# Substitutions in a nanobody against a Vagococcus YozE domain

The nanobody covered a helical face of its target, the YozE SAM-like domain-containing protein from Vagococcus. This surface was rich in acidic side chains, interspersed with aromatic and aliphatic patches.

Target sequence: MRNKSFHQFVQTKRNPKATDALATLAEEICQDSQFPRFSTEYNEISRYLEDSVNYVQSMDHFDVLWQQYEENT

Starting nanobody: EVQLVESGGGVVQPGGSLRLSCAASGSIFARHLLAWYRQAPGKQRELVALIVGDISLNSADSVKGRFTISRVNAKDTVYLQMNSLRPEDTALYYCYMFERRSGELFRYWGQGTLVTVSS

All structures were computed, and each change in binding reflected a model's assessment of the predicted interface rather than a measurement. Numbering is sequential along each chain, and residues belong to the nanobody unless labelled as the target's.

At the start, CDR1 Leu33 and CDR3 Phe98 rested against target Asp63, which formed a salt bridge with Arg100. CDR2 covered target Asp60, His61, Val64 and Gln67, while framework Tyr37 and Leu47 reached target Glu71.

Step 1. With p.Arg31Asp + p.Ser102Asp + p.Leu105Arg, the design was about as likely to bind as the start, by the model. In CDR3, Arg105 kept leucine's contact with target Tyr42, reached target Trp66 and formed a salt bridge with target Glu70. It also approached the like charge of target Arg2, possibly offsetting those gains. Both new aspartates only grazed the target. The start remained the parent, the best design so far.

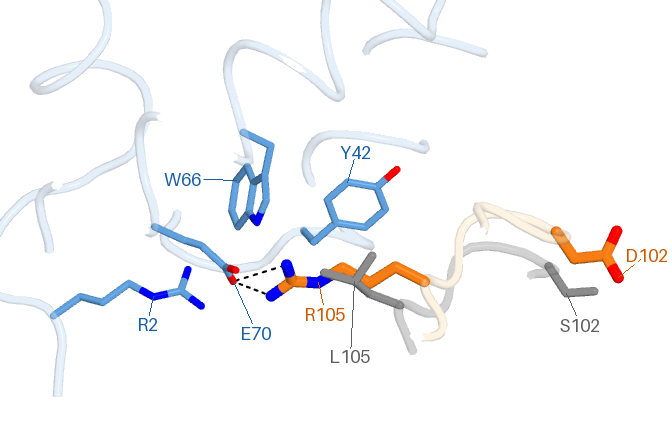
Close-up of p.Leu105Arg + p.Ser102Asp, with old side chains gray, new ones orange, and target Arg2, Tyr42, Trp66 and Glu70 blue. Only one of the repeated predictions is pictured each time, with dashes for its possible hydrogen bonds; some don't hold up in repeat predictions, and the text doesn't count them.

Step 2. The pair p.Ile55Phe + p.Leu105Ile left the predicted likelihood of binding essentially unchanged. In CDR2, Phe55 stayed against target Val64 but traded target His61 for target Leu22, while Ile105 met target Tyr42 as leucine had. These hydrophobic exchanges apparently offered little, and neither was kept.

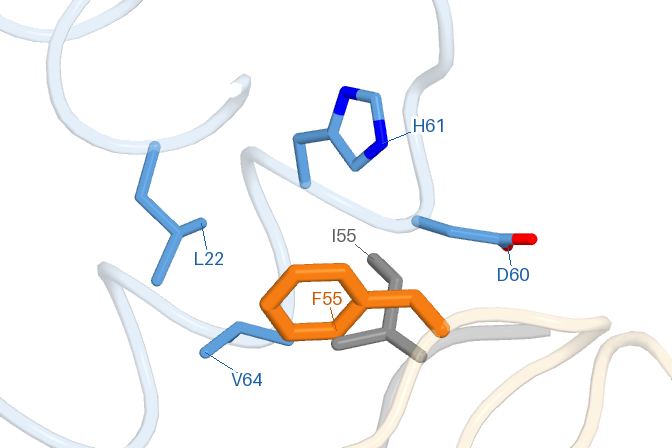
The substitution p.Ile55Phe beside target Leu22, Asp60, His61 and Val64.

Step 3. After p.Phe98Tyr + p.Gly103Ala + p.Leu105Thr, the model found binding far less likely. Two CDR3 side chains that had lain against target Asp63 and Tyr42 acquired hydroxyls, which are costly to bury without partners. The variant could not be placed reliably, however, so the cause remained uncertain.

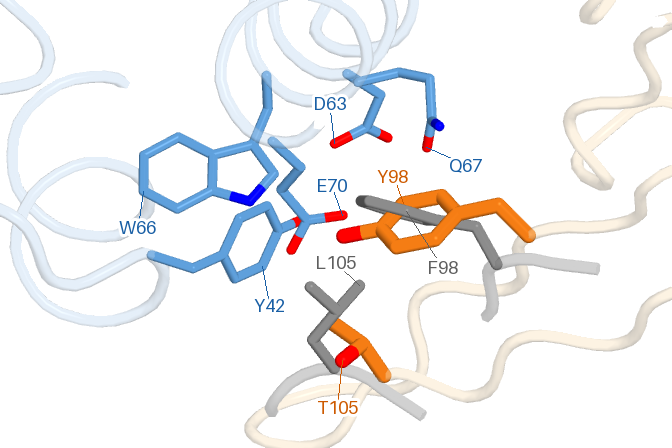
View of p.Phe98Tyr + p.Leu105Thr with target Tyr42, Asp63 and Trp66.

Step 4. Combining p.Leu33Ile + p.Phe98Pro made the design less likely to bind, by the model. Both original residues had touched target Asp63. Proline restricts the backbone and isoleucine branches close to it, so either might have distorted this region, but no dependable arrangement emerged to check.

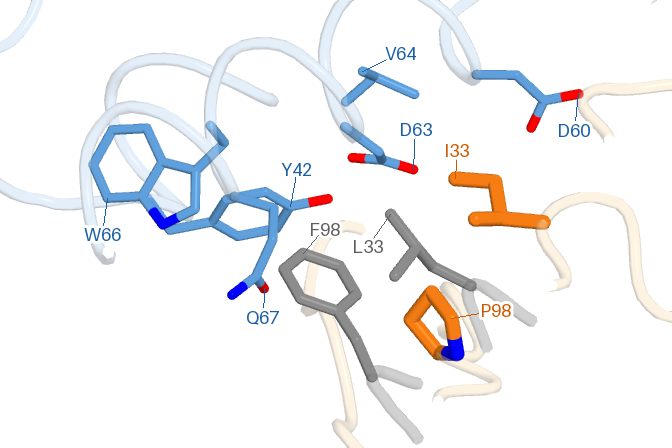
View of p.Leu33Ile + p.Phe98Pro with target Asp63, Val64 and Gln67.

Step 5. The variant p.Arg31Met + p.Arg100Tyr + p.Leu105Gly was predicted to be far less likely to bind. Tyrosine could not reproduce Arg100's salt bridge to target Asp63, and glycine had no side chain to lay against target Tyr42. These were plausible costs, although the complex was too uncertain to interpret.

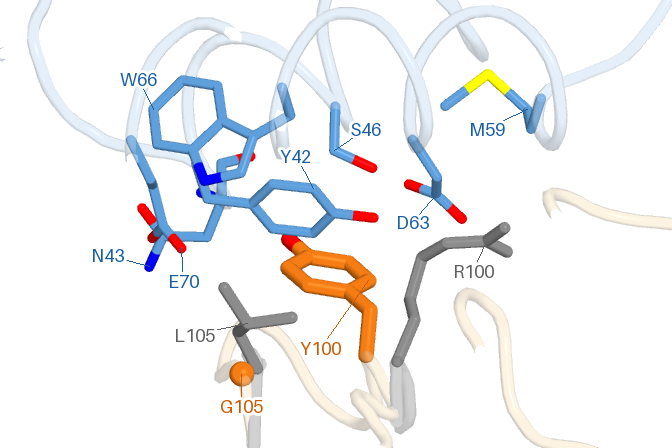
The substitutions p.Arg100Tyr + p.Leu105Gly, laid onto the parent's pose, with target Tyr42, Met59 and Asp63.

Step 6. With p.Phe98Met + p.Gly103Ser + p.Leu105Arg, binding became more likely, by the model. Met98 preserved the contact with target Asp63, and Ser103 rested against target Arg47, whereas glycine had only skimmed the surface. Arg105 again joined target Tyr42, Trp66 and Glu70, now without crowding target Arg2. Arginine's long stem and charged tip plausibly suited aromatic rings beside an acid, though no substitution was isolated. This became the parent.

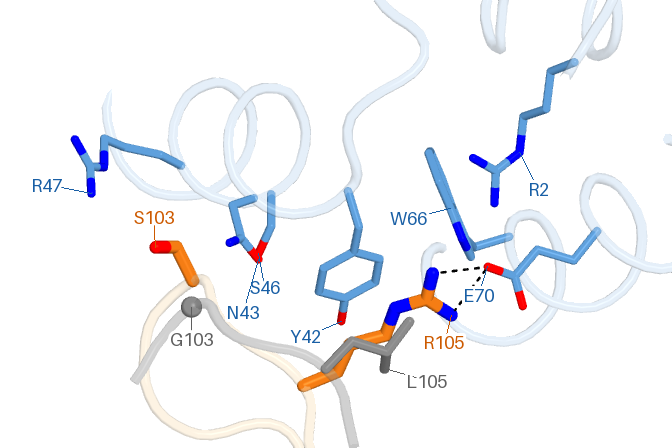
Close-up of p.Gly103Ser + p.Leu105Arg with target Tyr42, Arg47, Trp66 and Glu70.

Step 7. Introducing p.Leu33Tyr + p.Ser103Asn lowered the modelled likelihood of binding. Tyr33 spread beyond target Asp63 onto target Val64 and Gln67, and Asn103 hydrogen-bonded to target Ser46 and Glu50. Meanwhile, Leu50 left target Gln67, and Leu47 lost its backbone hydrogen bond to target Glu71. The larger side chains may have gained contacts at their neighbors' expense.

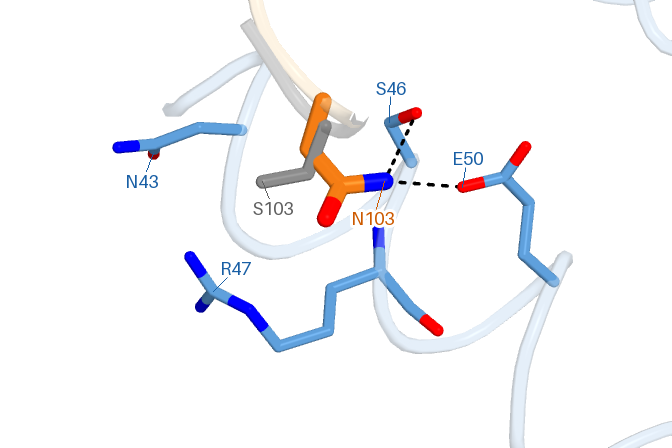
The substitution p.Ser103Asn among target Asn43, Ser46, Arg47 and Glu50.

Step 8. The model judged p.Arg100Leu + p.Ser103Arg less likely to bind. The parent's Arg100 had formed salt bridges with target Glu50, Asp60 and Asp63, whereas leucine merely leaned on the last. Arg103 lost serine's contact with target Arg47, and the nanobody shifted. Removing a positive charge from an acidic cluster probably contributed.

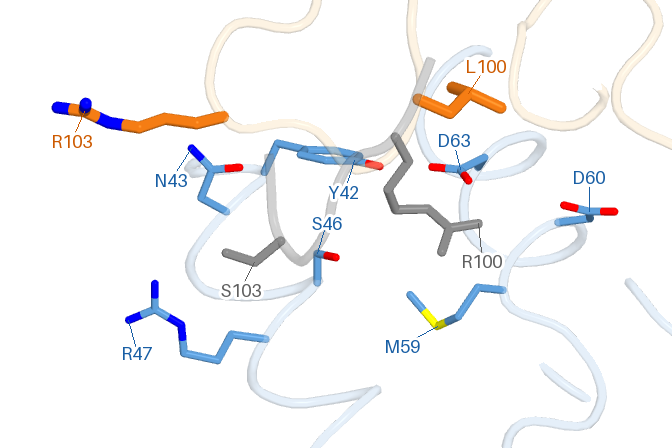
View of p.Arg100Leu + p.Ser103Arg with target Arg47, Asp60 and Asp63.

Step 9. The pair p.Asn58Val + p.Arg101Tyr made binding more likely, by the model. Neither position, in CDR2 and CDR3 respectively, touched the target consistently before or after. Ser103 gained a hydrogen bond to target Arg47, suggesting an indirect effect on loop shape, but direct contacts offered no explanation. Both substitutions were carried forward.

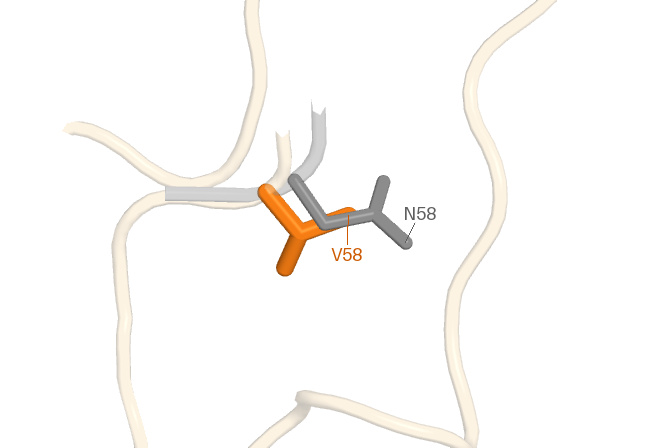
Close-up of p.Asn58Val, with no target residue near enough to draw.

Step 10. After p.Arg100Lys + p.Ser102His, predicted binding was far less likely. Lys100 kept the salt bridge to target Asp63 but lost arginine's packing against target Met59. His102 found no lasting partner, and Ser103 lost its hydrogen bond to target Arg47. Positive charge alone seemed insufficient at position 100, perhaps because lysine lacks arginine's broad, flat head.

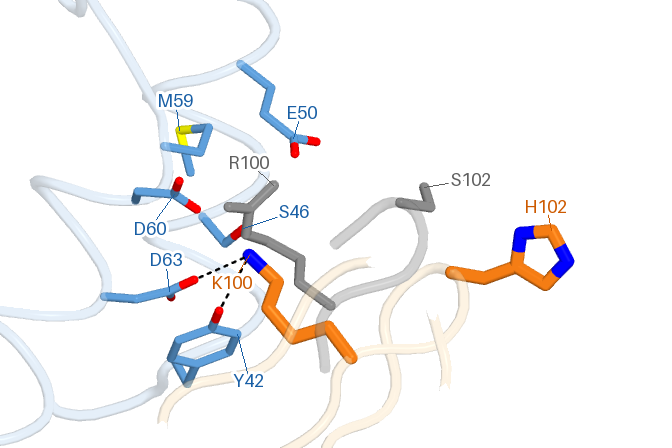
View of p.Arg100Lys + p.Ser102His with target Tyr42, Met59 and Asp63.

Step 11. Together, p.Tyr96Gln + p.Arg105Glu + p.Arg107His left the design much less likely to bind, by the model. Glu105 hydrogen-bonded to target Trp66 but faced target Glu70 with a like charge, probably turning attraction into repulsion. Gln96 replaced tyrosine's packing against target Gln67 with a hydrogen bond, while position 107 stayed peripheral.

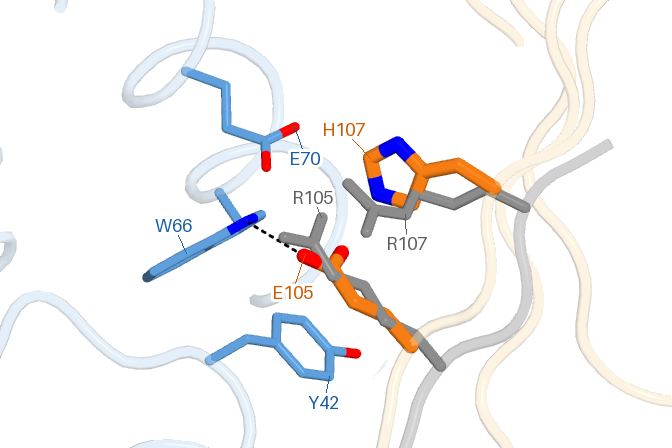
The substitutions p.Arg105Glu + p.Arg107His beside target Tyr42, Trp66 and Glu70.

Step 12. The model judged p.Arg31Asp + p.Ser102Asp + p.Glu104Tyr more likely to bind. In CDR3, Tyr104 settled against target Asn43, which glutamate had only brushed, and Leu33 reached target Gln67. Asp31 remained marginal, while Asp102 sat near the like charge of target Glu50. An aromatic ring against an amide may have helped, but the aspartates' share was unresolved. This variant became the parent.

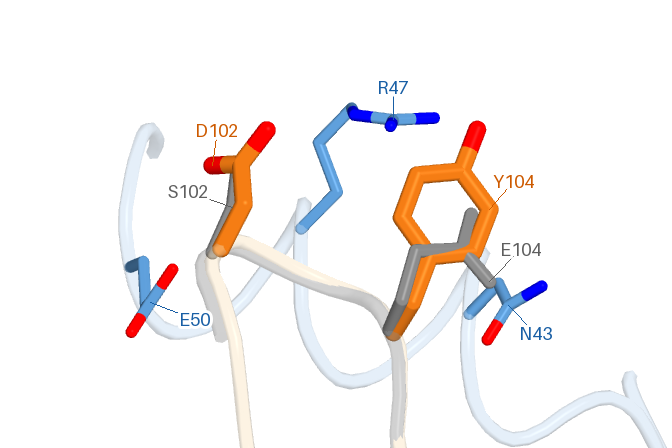
Close-up of p.Glu104Tyr + p.Ser102Asp with target Asn43, Arg47 and Glu50.

Step 13. With p.Val52Ile + p.Ser56Leu + p.Tyr104Arg, the computed likelihood of binding fell. Ile52 and Arg104 retained their predecessors' contacts with target Asp60 and Asn43, respectively, and position 56 stayed off the interface. The cost may have been indirect, since Arg100 lost its hydrogen bond to the backbone of target Met59, and Ser103 its bond to target Arg47.

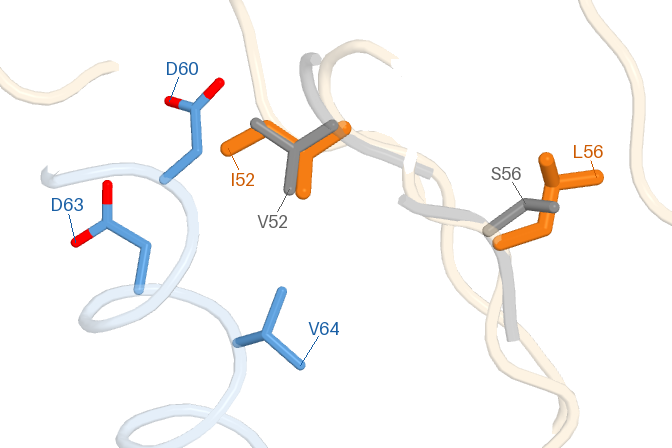
View of p.Val52Ile + p.Ser56Leu with target Asp60, Asp63 and Val64.

Step 14. The variant p.Leu50Phe + p.Tyr104Asn was far less likely to bind, by the model. In CDR2, Phe50 added target Gln68 to leucine's contacts, but Leu33 left target Asp63 and Leu47 lost its backbone bond to target Glu71. Asn104 no longer held target Asn43. The bulky ring at position 50 may have unsettled the surrounding fit.

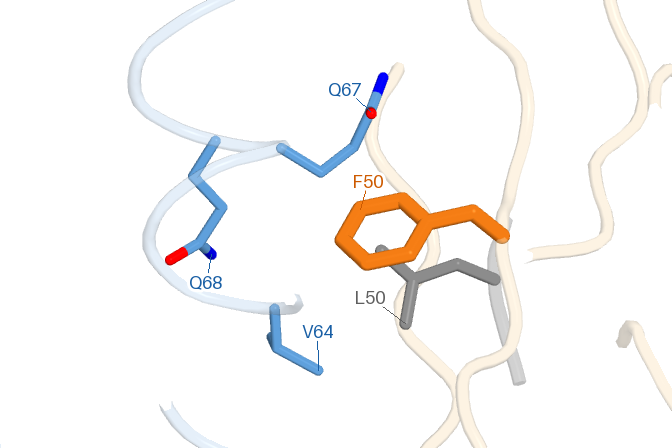
The substitution p.Leu50Phe beside target Val64, Gln67 and Gln68.

Step 15. Combining p.Val52Ile + p.Tyr104Arg + p.Arg107Glu left binding about as likely as before, by the model. Positions 52 and 104 kept their partners, and Glu107 gave up only a faint contact with target Glu70. Arg100 lost hydrogen bonds to target Tyr42 and Met59 but gained a salt bridge to target Glu50, perhaps an even trade. The parent was retained.

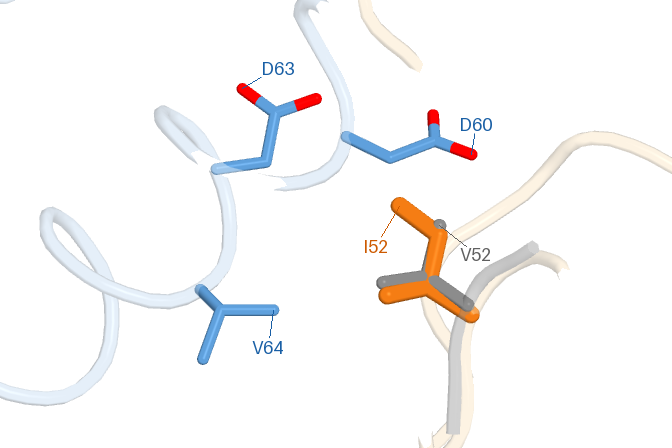
Close-up of p.Val52Ile with target Asp60, Asp63 and Val64.

Step 16. The pair p.His32Asn + p.Val52Ile was predicted to make binding less likely. Position 32 in CDR1 had no stable target contact in either form, and Ile52 met target Asp60 as valine had. The contacts did not explain the decline.

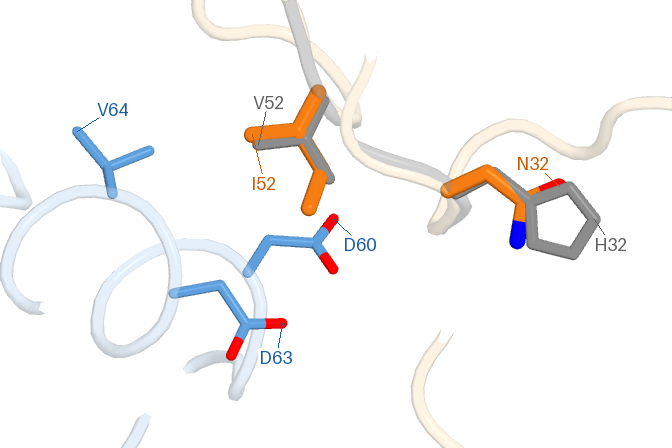
View of p.Val52Ile + p.His32Asn with target Asp60, Asp63 and Val64.

Step 17. After p.Leu50Phe + p.Arg100Lys + p.Tyr104Gln, the model found binding far less likely. Lys100 held target Tyr42 and Asp63 but lost arginine's links to target Met59 and Asp60, and Gln104 scarcely reached target Asn43. Leu33 and Leu47 lost the same contacts as in step 14, again suggesting that Phe50 fitted poorly.

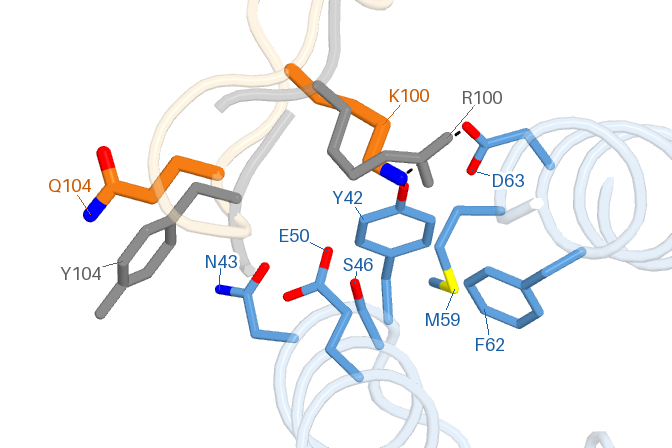
The substitutions p.Arg100Lys + p.Tyr104Gln with target Tyr42, Asn43, Met59 and Asp63.

Step 18. Introducing p.Glu99Gln + p.Ser103Pro + p.Arg105Gln sharply reduced the modelled likelihood of binding. Neutral Gln105 stayed on target Tyr42 but lost both target Trp66 and the salt bridge to target Glu70. Pro103, lacking serine's hydroxyl, touched target Arg47 without hydrogen-bonding. Position 99 remained out of contact, while Arg100 lost hydrogen bonds, possibly because proline reshaped the loop.

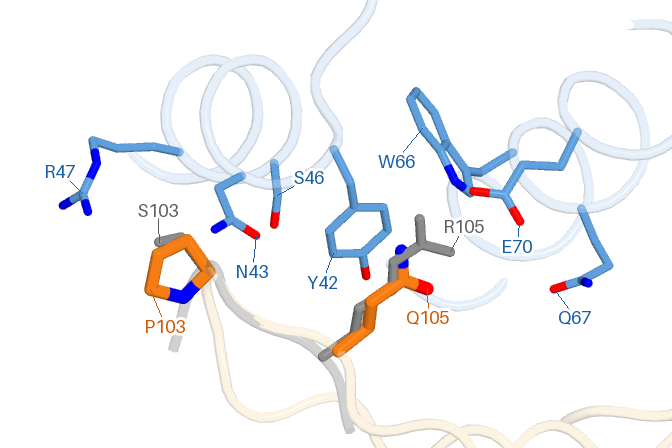
View of p.Arg105Gln + p.Ser103Pro with target Tyr42, Arg47, Trp66 and Glu70.

Step 19. With p.Tyr96Asn + p.Ser103Asp + p.Tyr104Trp, the design was far less likely to bind, by the model. Asp103 formed a salt bridge with target Arg47, and Trp104 stayed against target Asn43. However, the shorter Asn96 lost target Gln67, and Leu47's backbone bond to target Glu71 disappeared. These losses may have outweighed the new charge pair.

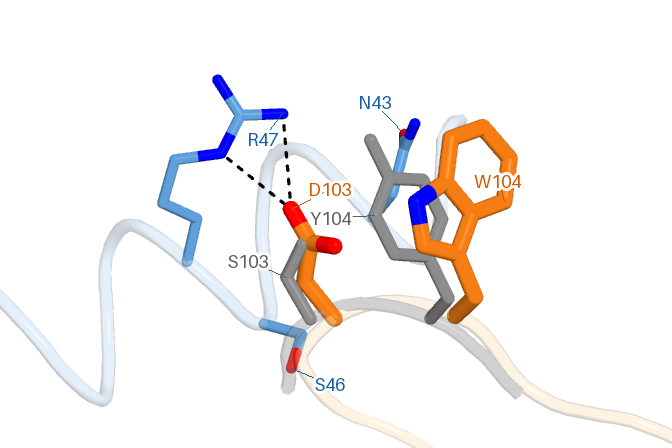
Close-up of p.Ser103Asp + p.Tyr104Trp with target Asn43, Ser46 and Arg47.

The best design came from step 12 and carried p.Arg31Asp + p.Asn58Val + p.Phe98Met + p.Arg101Tyr + p.Ser102Asp + p.Gly103Ser + p.Glu104Tyr + p.Leu105Arg. By the model, it was far more likely to bind than the start, with moderate confidence in its interface.

Final nanobody: EVQLVESGGGVVQPGGSLRLSCAASGSIFADHLLAWYRQAPGKQRELVALIVGDISLVSADSVKGRFTISRVNAKDTVYLQMNSLRPEDTALYYCYMMERYDSYRFRYWGQGTLVTVSS

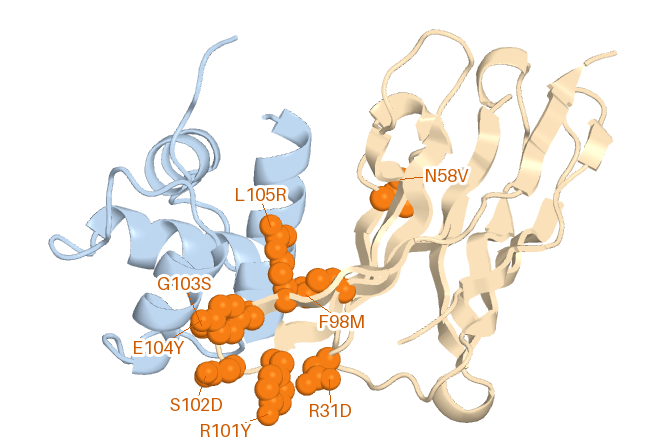
The whole final complex, with the target pale blue, the nanobody pale orange and side chains differing from the start as orange spheres.

Because substitutions came in groups, the lessons for single positions remained inferences. Above all, the predictions favored two CDR3 arginines: Arg100 against target Tyr42, Met59, Asp60 and Asp63, and Arg105 across target Tyr42, Trp66 and Glu70. Around them, the preferred design had flexible Met98 on target Asp63, small polar Ser103 at target Arg47 and aromatic Tyr96 on target Gln67. Tyr104 covered target Asn43, though arginine was tolerated there in one combination. Moderately sized aliphatic residues at 33, 50, 52 and 55 suited the helix running from target Asp60 to target Gln67.

The predictions disfavored variants that replaced Arg100, even with lysine, neutralized or reversed the charge of Arg105, shortened Tyr96, put aromatic rings at 33 or 50, or placed proline at 98 or 103. They favored a binder that met this acidic face with well-placed arginines and left the packing around them intact.